Q: The target is a hydrolase from Veronia: MKAVLFDLDNTLTDRTASISQYLEIFLRDFSSNLLQSVDAKWLTDKILTIDQGGYGGHDNRCQLLVDLDIWRVKPNVKSLLDHWFTVFPHHPVAMDGMMNMLDELSKRGITMGVITNGKDEVQRAKIRALGIEHFFDCVVTSGGSGLRKPNPDIFLLAARNLNVAANETAFIGDHPINDYCGARQAGMRPVWIEGFIPWPREVNEPEHVVQSLHAIPELLLSL
The starting design is a 65-residue minibinder: MPRFSREELRERVEELAIELLEKPNFSPAERQQFFDALEKAPGNDENLLIAYYQMKSLANPDDDS

In silico complex, binder last:
Amino acid sequence: MKAVLFDLDNTLTDRTASISQYLEIFLRDFSSNLLQSVDAKWLTDKILTIDQGGYGGHDNRCQLLVDLDIWRVKPNVKSLLDHWFTVFPHHPVAMDGMMNMLDELSKRGITMGVITNGKDEVQRAKIRALGIEHFFDCVVTSGGSGLRKPNPDIFLLAARNLNVAANETAFIGDHPINDYCGARQAGMRPVWIEGFIPWPREVNEPEHVVQSLHAIPELLLSL
Amino acid sequence: MPRFSREELRERVEELAIELLEKPNFSPAERQQFFDALEKAPGNDENLLIAYYQMKSLANPDDDS
Repeated sequence: MKAVLFDLDNTLTDRTASISQYLEIFLRDFSSNLLQSVDAKWLTDKILTIDQGGYGGHDNRCQLLVDLDIWRVKPNVKSLLDHWFTVFPHHPVAMDGMMNMLDELSKRGITMGVITNGKDEVQRAKIRALGIEHFFDCVVTSGGSGLRKPNPDIFLLAARNLNVAANETAFIGDHPINDYCGARQAGMRPVWIEGFIPWPREVNEPEHVVQSLHAIPELLLSL
Repeated sequence: MPRFSREELRERVEELAIELLEKPNFSPAERQQFFDALEKAPGNDENLLIAYYQMKSLANPDDDS
């Protein structure tokens, strides 16, 4: 395997832990707006539900948050949206095993990149905040390219930017359709990280499955 | 993850296709991705599911996942 491309959220980052970390800052910054009786664990669970793993939409998320019975003085929706965009992307939590895996693949001379659906500035801020930008020769976002997973063209764009063949490139991601099926249709070798999104019965069982990033360096030897 | 019958999934794909056809600011790249999904949609259950996610992604460009 000459190259590896990664999804970002719930592959290199732990989005759940990242939201929990963001909430510590949120609770501090909005402390004067909040009721003193607000339970942090309860609020964390509510925000994770509202977030829907990143699929909930920004405006809807902030409106649902404003409508919660947690406020002594309600902020406006714009203030919540601005705080999310200026704070959340700068405080990601690394997925377990991320740095050790990236270091090991780098020492092997494997070309590495990222393909992620999301706003360009937001997703790049997460990569910089994790301190991992230097590992990647290519970062492709849907917001920056206009192409979206699972359409195979975003994968082919990344392979072209890396100057690698699709069939010599692995794609590592947690989404059965956006990541696994998208990469396979582009002619890449997909690897599914189980535990985040259940595998749909409409799709044949994945050939390559891992439970954590710790398994990736060994798995790539057998691809 | 909610499971769809084939008929429910086809209905959702058709609804998304109508929504996207009415979008006034379709970029050339978005238009091509929409037609790629339309081409996939008549296929087997797997291809129909892929078409659904292609169209859902186009319809929800503000998601970060």
How does it sit?

A: Binder helix 3 lies across target P150, H175, I177 and C181, while helix 2 meets the target's G146 to N151 loop. The binder's acidic tail reaches target R15, K119 and K126. All structures and binding outcomes here are computed, not measured.

Q: In the binder, K40 grazes target Q185, D62 pairs with target K119, D64 with target R15 and K126, and S65 hydrogen-bonds to target Y55. True or false: K40S+D62H+D64N+S65F binds less well than the start.

A: True, it is predicted to bind far less well, and no reliable pose emerges. Removing two acids that face basic residues may be responsible.

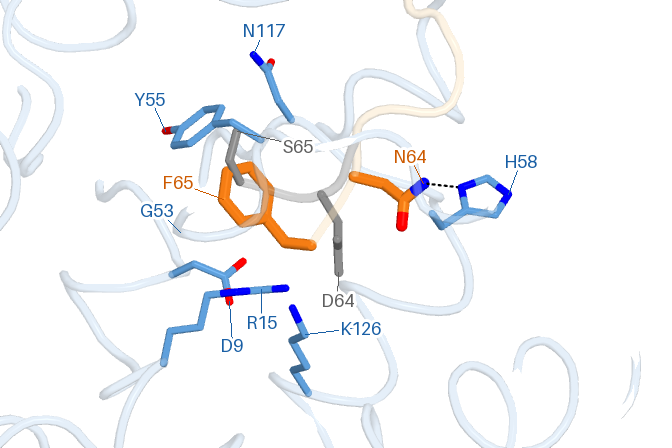
D64N and S65F, with old side chains gray, new ones orange, and target residues, including R15, Y55 and K126, blue. Each close-up shows one of several predicted models, with close polar atoms joined by dashes; the text counts only contacts that most of the models share.

Q: Binder Y53 rests on target P150, H175 and I177, Q54 touches that same proline, K56 has no steady partner, and D64 has its salt bridges. Could Y53H+Q54M+K56F+D64Q weaken the interaction?

A: Unlikely; it should strengthen it, and this becomes the running best. H53 keeps the tyrosine's partners, M54 adds target N151, and F56 meets target Y55. Q64 nestles against target D9, G54 and Y55 while its backbone hydrogen-bonds to target R15 and K126. Extra packing and a neutral amide beside acidic D9 plausibly help, though no mutation is isolated.

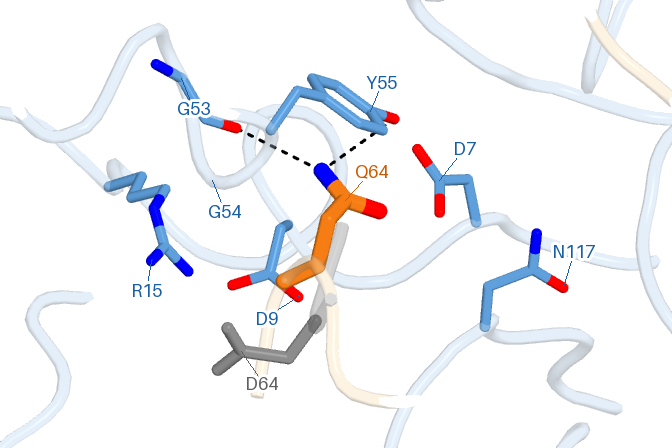
D64Q near target D9, R15, G54 and Y55.

Q: Binder A29 grazes target G146, Q33 hydrogen-bonds to the target backbone at G146 and R148, H53 covers target P150, and D62 pairs with target K119. Before I order A29L+Q33I+H53Y+D62V, does it hurt binding?

A: Yes, predicted binding suffers greatly. L29 gains packing on target G146 and L147, and Y53 keeps the same partners. But I33 loses the hydrogen bonds and V62 the salt bridge, which hydrophobic contact apparently cannot replace.

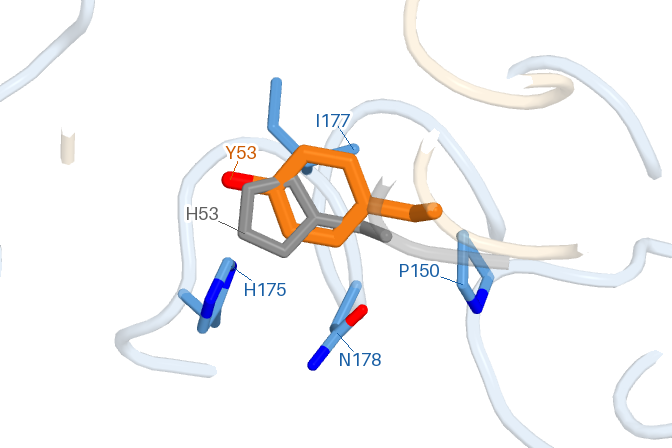
H53Y beside target P150, H175 and I177.

Q: Binder A29 and L58 skim target G146 and R148, while D62 and S65 both contact target K119. Is A29V+L58I+D62E+S65D better, worse or the same as the running best?

A: Far worse, as modelled. V29 and I58 remain marginal, E62 keeps the salt bridge, and D65 adds target F85 and G118. Binder Q33 and D36 lose their hydrogen bonds, so the cost may lie along helix 2.

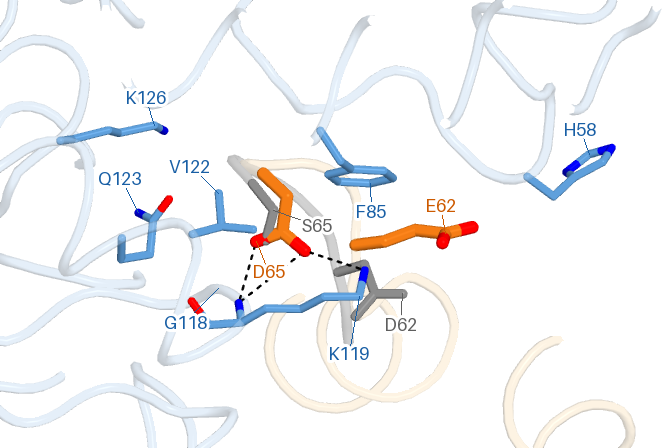
S65D and D62E near target H58, F85 and K119.

Q: Binder F56 and Q64 touch target Y55, P61's backbone bonds to target R148, and S65 lies against target K119 and V122. If the running best acquires F56Y+P61E+Q64Y+S65M, which way does binding move?

A: Sharply downward, most likely. Y56 bonds to target Y55's backbone, E61 pairs with target R148, and M65 meets target F85. Y64 loses the glutamine's hydrogen-bond network, which may outweigh those gains.

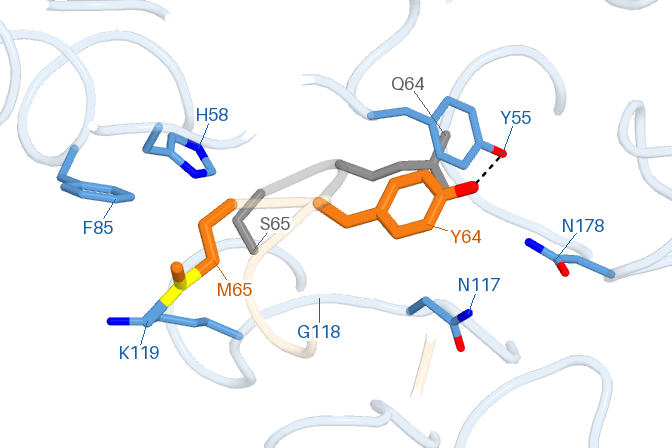
Q64Y and S65M near target Y55, F85 and N117.

Q: Binder F4 and E30 skim target E202 and R148, D45 leans on target E202, and E46 pairs with target R184. What is your best estimate: does F4W+E30D+D45G+E46M strengthen, weaken or preserve binding?

A: It weakens it greatly, by this estimate, leaving no dependable pose. Methionine cannot form the salt bridge, and glycine may destabilize helix 3.

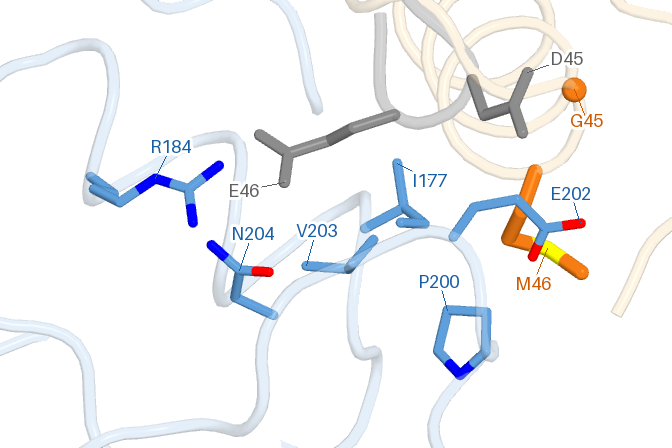
E46M and D45G, overlaid on the earlier pose, near target R184 and E202.

Q: Binder D36 bonds to target N151 beside acidic D153, K40 bonds to target Q185, H53 touches target H175, and D62 pairs with target K119. True or false: D36K+K40Y+H53N+D62Y no longer binds as well as the running best.

A: True, it is predicted to bind less well. K36 pairs with target D153 and Y40 adds target P152, but N53 loses target H175 and Y62 gives up the salt bridge. Those losses perhaps outweigh the better charge match.

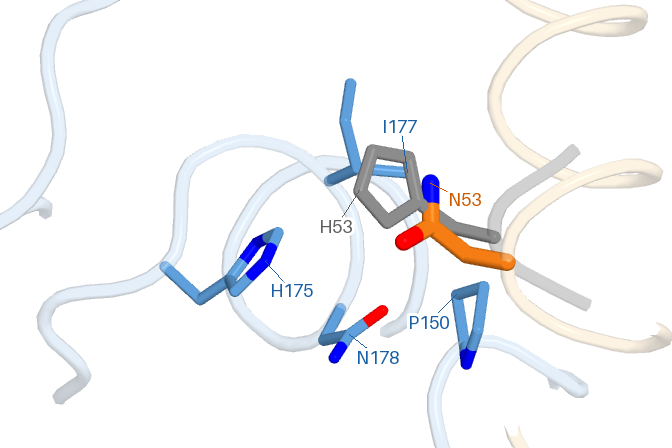
H53N beside target P150, H175 and I177.

Q: Binder P61 bonds to target R148, Q64 sits against target D9, and S65 against target K119. Could P61A+Q64E+S65Q weaken the interaction?

A: Yes, it likely weakens it greatly. A61 loses the bond, E64 pairs with target R15 and K126 and meets target W84 and F88, and Q65 turns to target Y55 and N117. This rearranged tail may fit poorly, with no single mutation clearly responsible.

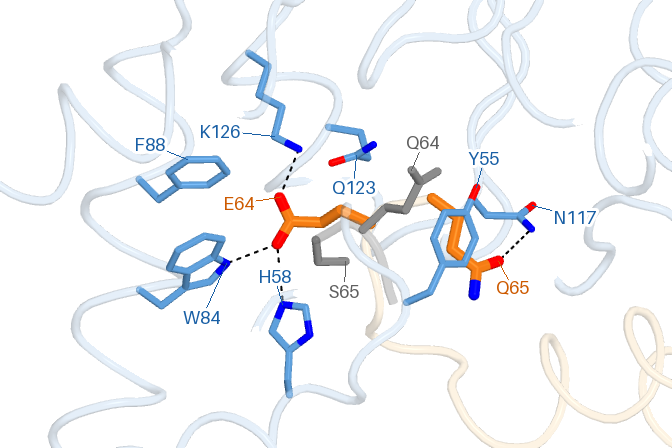
Q64E and S65Q near target Y55, W84 and K126.

Q: Binder E30 grazes target R148, D36 bonds to target N151, L49 covers target I177, P200 and E202, and D62 pairs with target K119. Before E30P+D36E+L49S+D62N goes on the order sheet, does it hurt?

A: Yes, modelled binding suffers badly, and the pose shifts. P30 and E36 have no steady partners, S49 keeps only target E202, and N62 moves to target Y55 and G57. Lost leucine packing, a lost charge pair and a helical proline could all contribute.

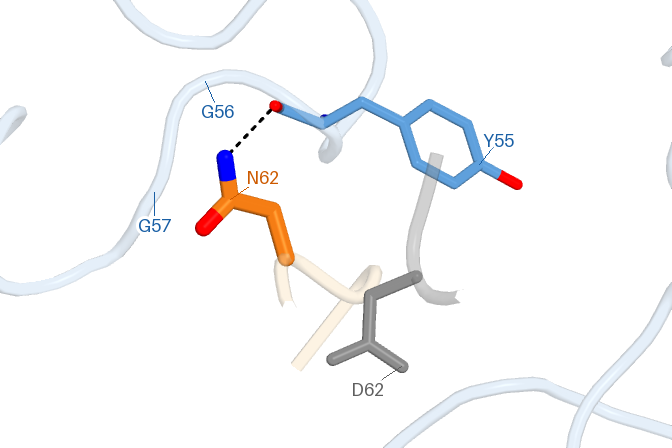
D62N near target Y55 and G57, with the old binder overlaid on the new pose.

Q: Binder F4 skims target E202, while the backbones of P61 and S65 bond to target R148 and W84. Is F4I+P61Y+S65N better, worse or the same?

A: Far worse, by prediction. I4 stays marginal and N65 keeps its backbone bond, but Y61 finds no steady partner. Binder D36 and S57 also lose hydrogen bonds. Proline's rigidity may help position the tail.

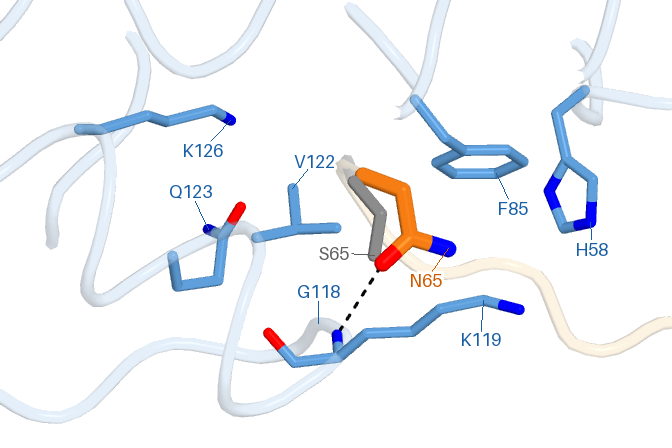
S65N near target F85, K119 and V122.

Q: Binder H53 covers target P150, D63 touches target G54, Y55 and G57, and Q64 bonds to target G53 and Y55. Supposing the running best acquires H53Y+D63A+Q64E, where does binding go?

A: Probably nowhere; the prediction stays flat and the running best stands. Y53 keeps the same partners, A63 still touches target Y55, and E64 pairs with target R15 and K126. Those salt bridges may offset lost hydrogen bonds and repulsion from target D9.

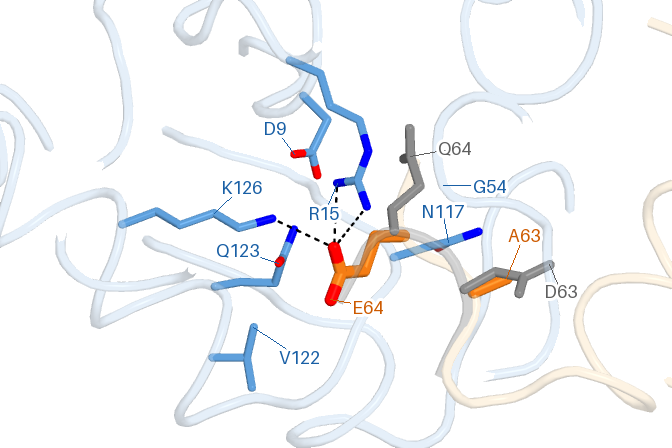
Q64E and D63A near target D9, R15 and K126.

Q: Binder Q33 bonds to target G146 and R148, D45 leans on target E202, and D63 bonds to target G57. Would you estimate that Q33W+D45N+D63M strengthens, weakens or preserves binding?

A: It weakens it severely, by this estimate. N45 retains target E202 and M63 touches target Y55, but W33 merely rests on target N151. Losing the glutamine's hold on the target backbone is a plausible cause.

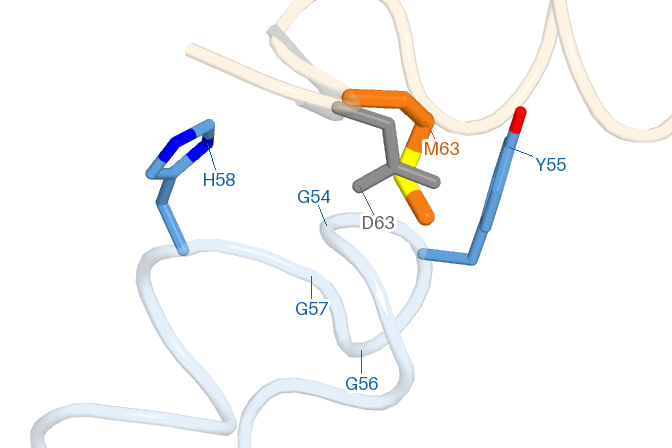
D63M beside target G54, Y55 and G57.

Q: Binder S57 bonds to target K149's backbone, L58 grazes target R148, and D63 lies on target G54 and Y55. True or false: S57A+L58I+D63A binds less well than the running best.

A: True, far less well in the prediction. A57 touches target R148 but lacks the hydrogen bond, I58 and A63 make only glancing contact, and binder Q33 loses its bonds too. The serine hydroxyl may help seat the binder on this loop.

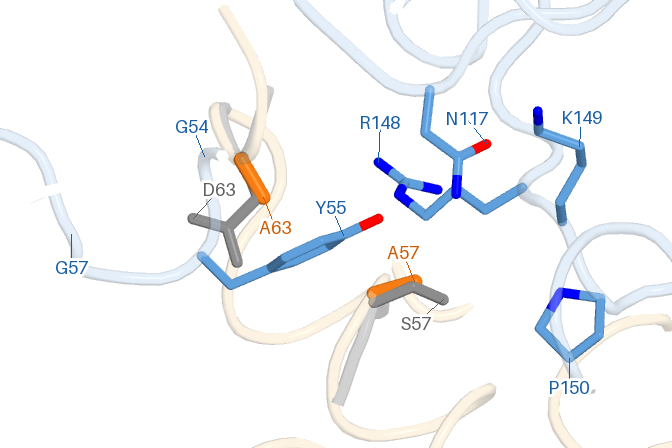
D63A and S57A near target Y55, R148 and K149.

Q: Binder F4 skims target E202, E46 pairs with target R184, and S57 tucks against target R148 and K149. Could F4D+E46L+S57F weaken the interaction?

A: Yes, it is expected to weaken it drastically, and no pose is trustworthy. Leucine removes the charge, and phenylalanine may be too bulky for the serine's space.

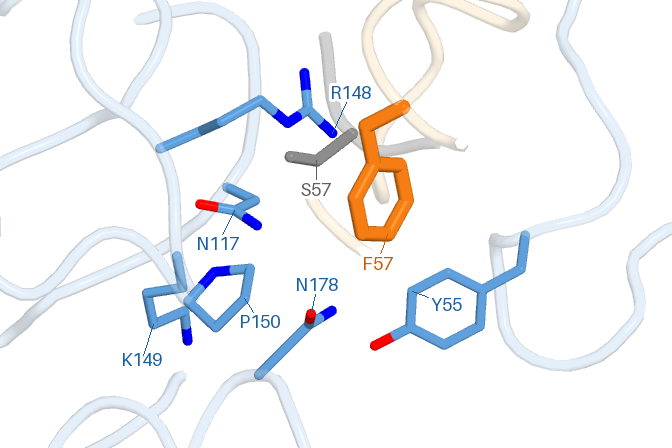
S57F near target R148, K149 and P150.

Q: Binder R3 sits near like-charged target R201, L21 has no steady target contact, and D63 touches target G54, Y55 and G57. Before I order R3D+L21A+D63A, does it hurt binding?

A: No, it is predicted to help, and it becomes the running best. D3 forms a salt bridge with target R201, and binder M1 adds target P176 and P198. A21 stays off the interface and A63 keeps target Y55. Turning repulsion into attraction is the likeliest reason, although the mutations come together.

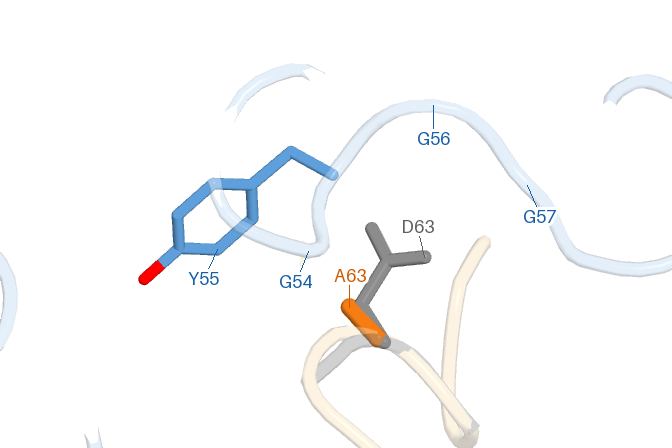
D63A beside target G54, Y55 and G57.

Q: Binder M1 covers target I197 and nearby prolines, Q33 bonds to target G146 and R148, I50 rests on target I177 and C181, and M54 on target P150. If the running best acquires M1G+Q33S+I50Y+M54T, which way does binding move?

A: Steeply downward, most likely. S33 bonds to target N151 instead and Y50 to target P150 and Q185, but G1 loses contact and T54 scarcely reaches the target. Shortening both methionines and the glutamine probably sacrifices too much.

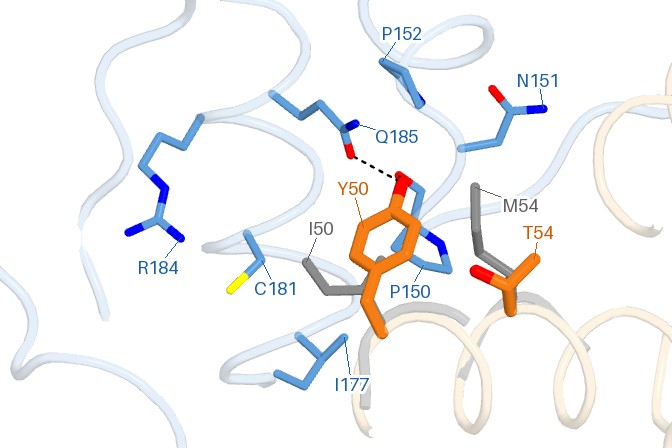
I50Y and M54T near target P150, C181 and Q185.

Q: Binder Q33 and D36 both contact target N151, E46 pairs with target R184, and Q64 adjoins target D9. What is your estimate for Q33E+D36P+E46W+Q64R: stronger, weaker or preserved binding?

A: Much weaker, by this estimate. R64 gains salt bridges to target D7 and D174, but E33 and P36 disengage, and W46 lies on target C181 and V203 without the charge pair. Losses along the helices seem to overwhelm any gain in the tail.

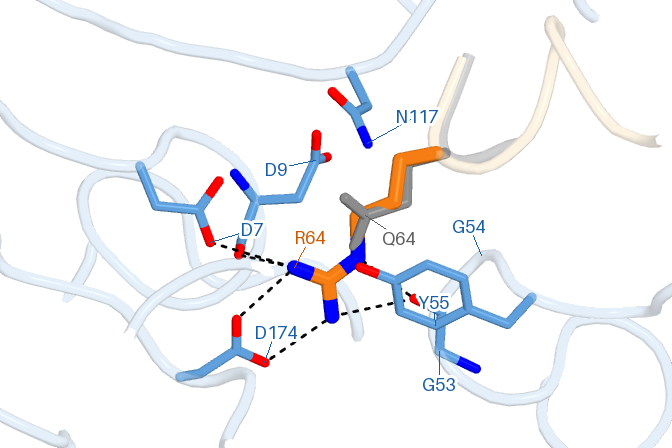
Q64R near target D7, D9 and D174.

Q: Which design is best overall?

A: The one carrying Y53H+Q54M+K56F+D64Q and R3D+L21A+D63A, predicted to bind far better than the start, with a confident interface: MPDFSREELRERVEELAIELAEKPNFSPAERQQFFDALEKAPGNDENLLIAYHMMFSLANPDAQS

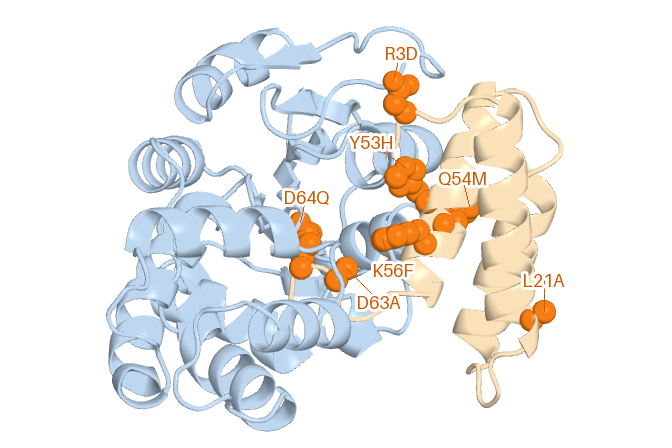
The final complex, with the target pale blue, the binder pale orange, and side chains changed from the start as orange spheres.

Q: What does this target want from a binder?

A: The predictions favor hydrophobic packing from binder M1, L49, I50 and M54 across the target surface around P150, I177 and P200, with histidine or tyrosine at binder position 53 and F56 against target Y55. They favor binder Q33 and S57 for hydrogen bonds to the target's loop backbone, and acids at binder positions 3, 46 and 62 facing target R201, R184 and K119. In the binder's tail, they favor P61, Q64 and S65, with alanine tolerated at 63 and glutamate at 64 in some combinations.

They disfavor designs that replace Q33 or S57, strip the charge from E46 or D62, shrink the hydrophobic anchors, or put proline or glycine into the contacting helices. Because every design changes several residues, each of these preferences remains an inference.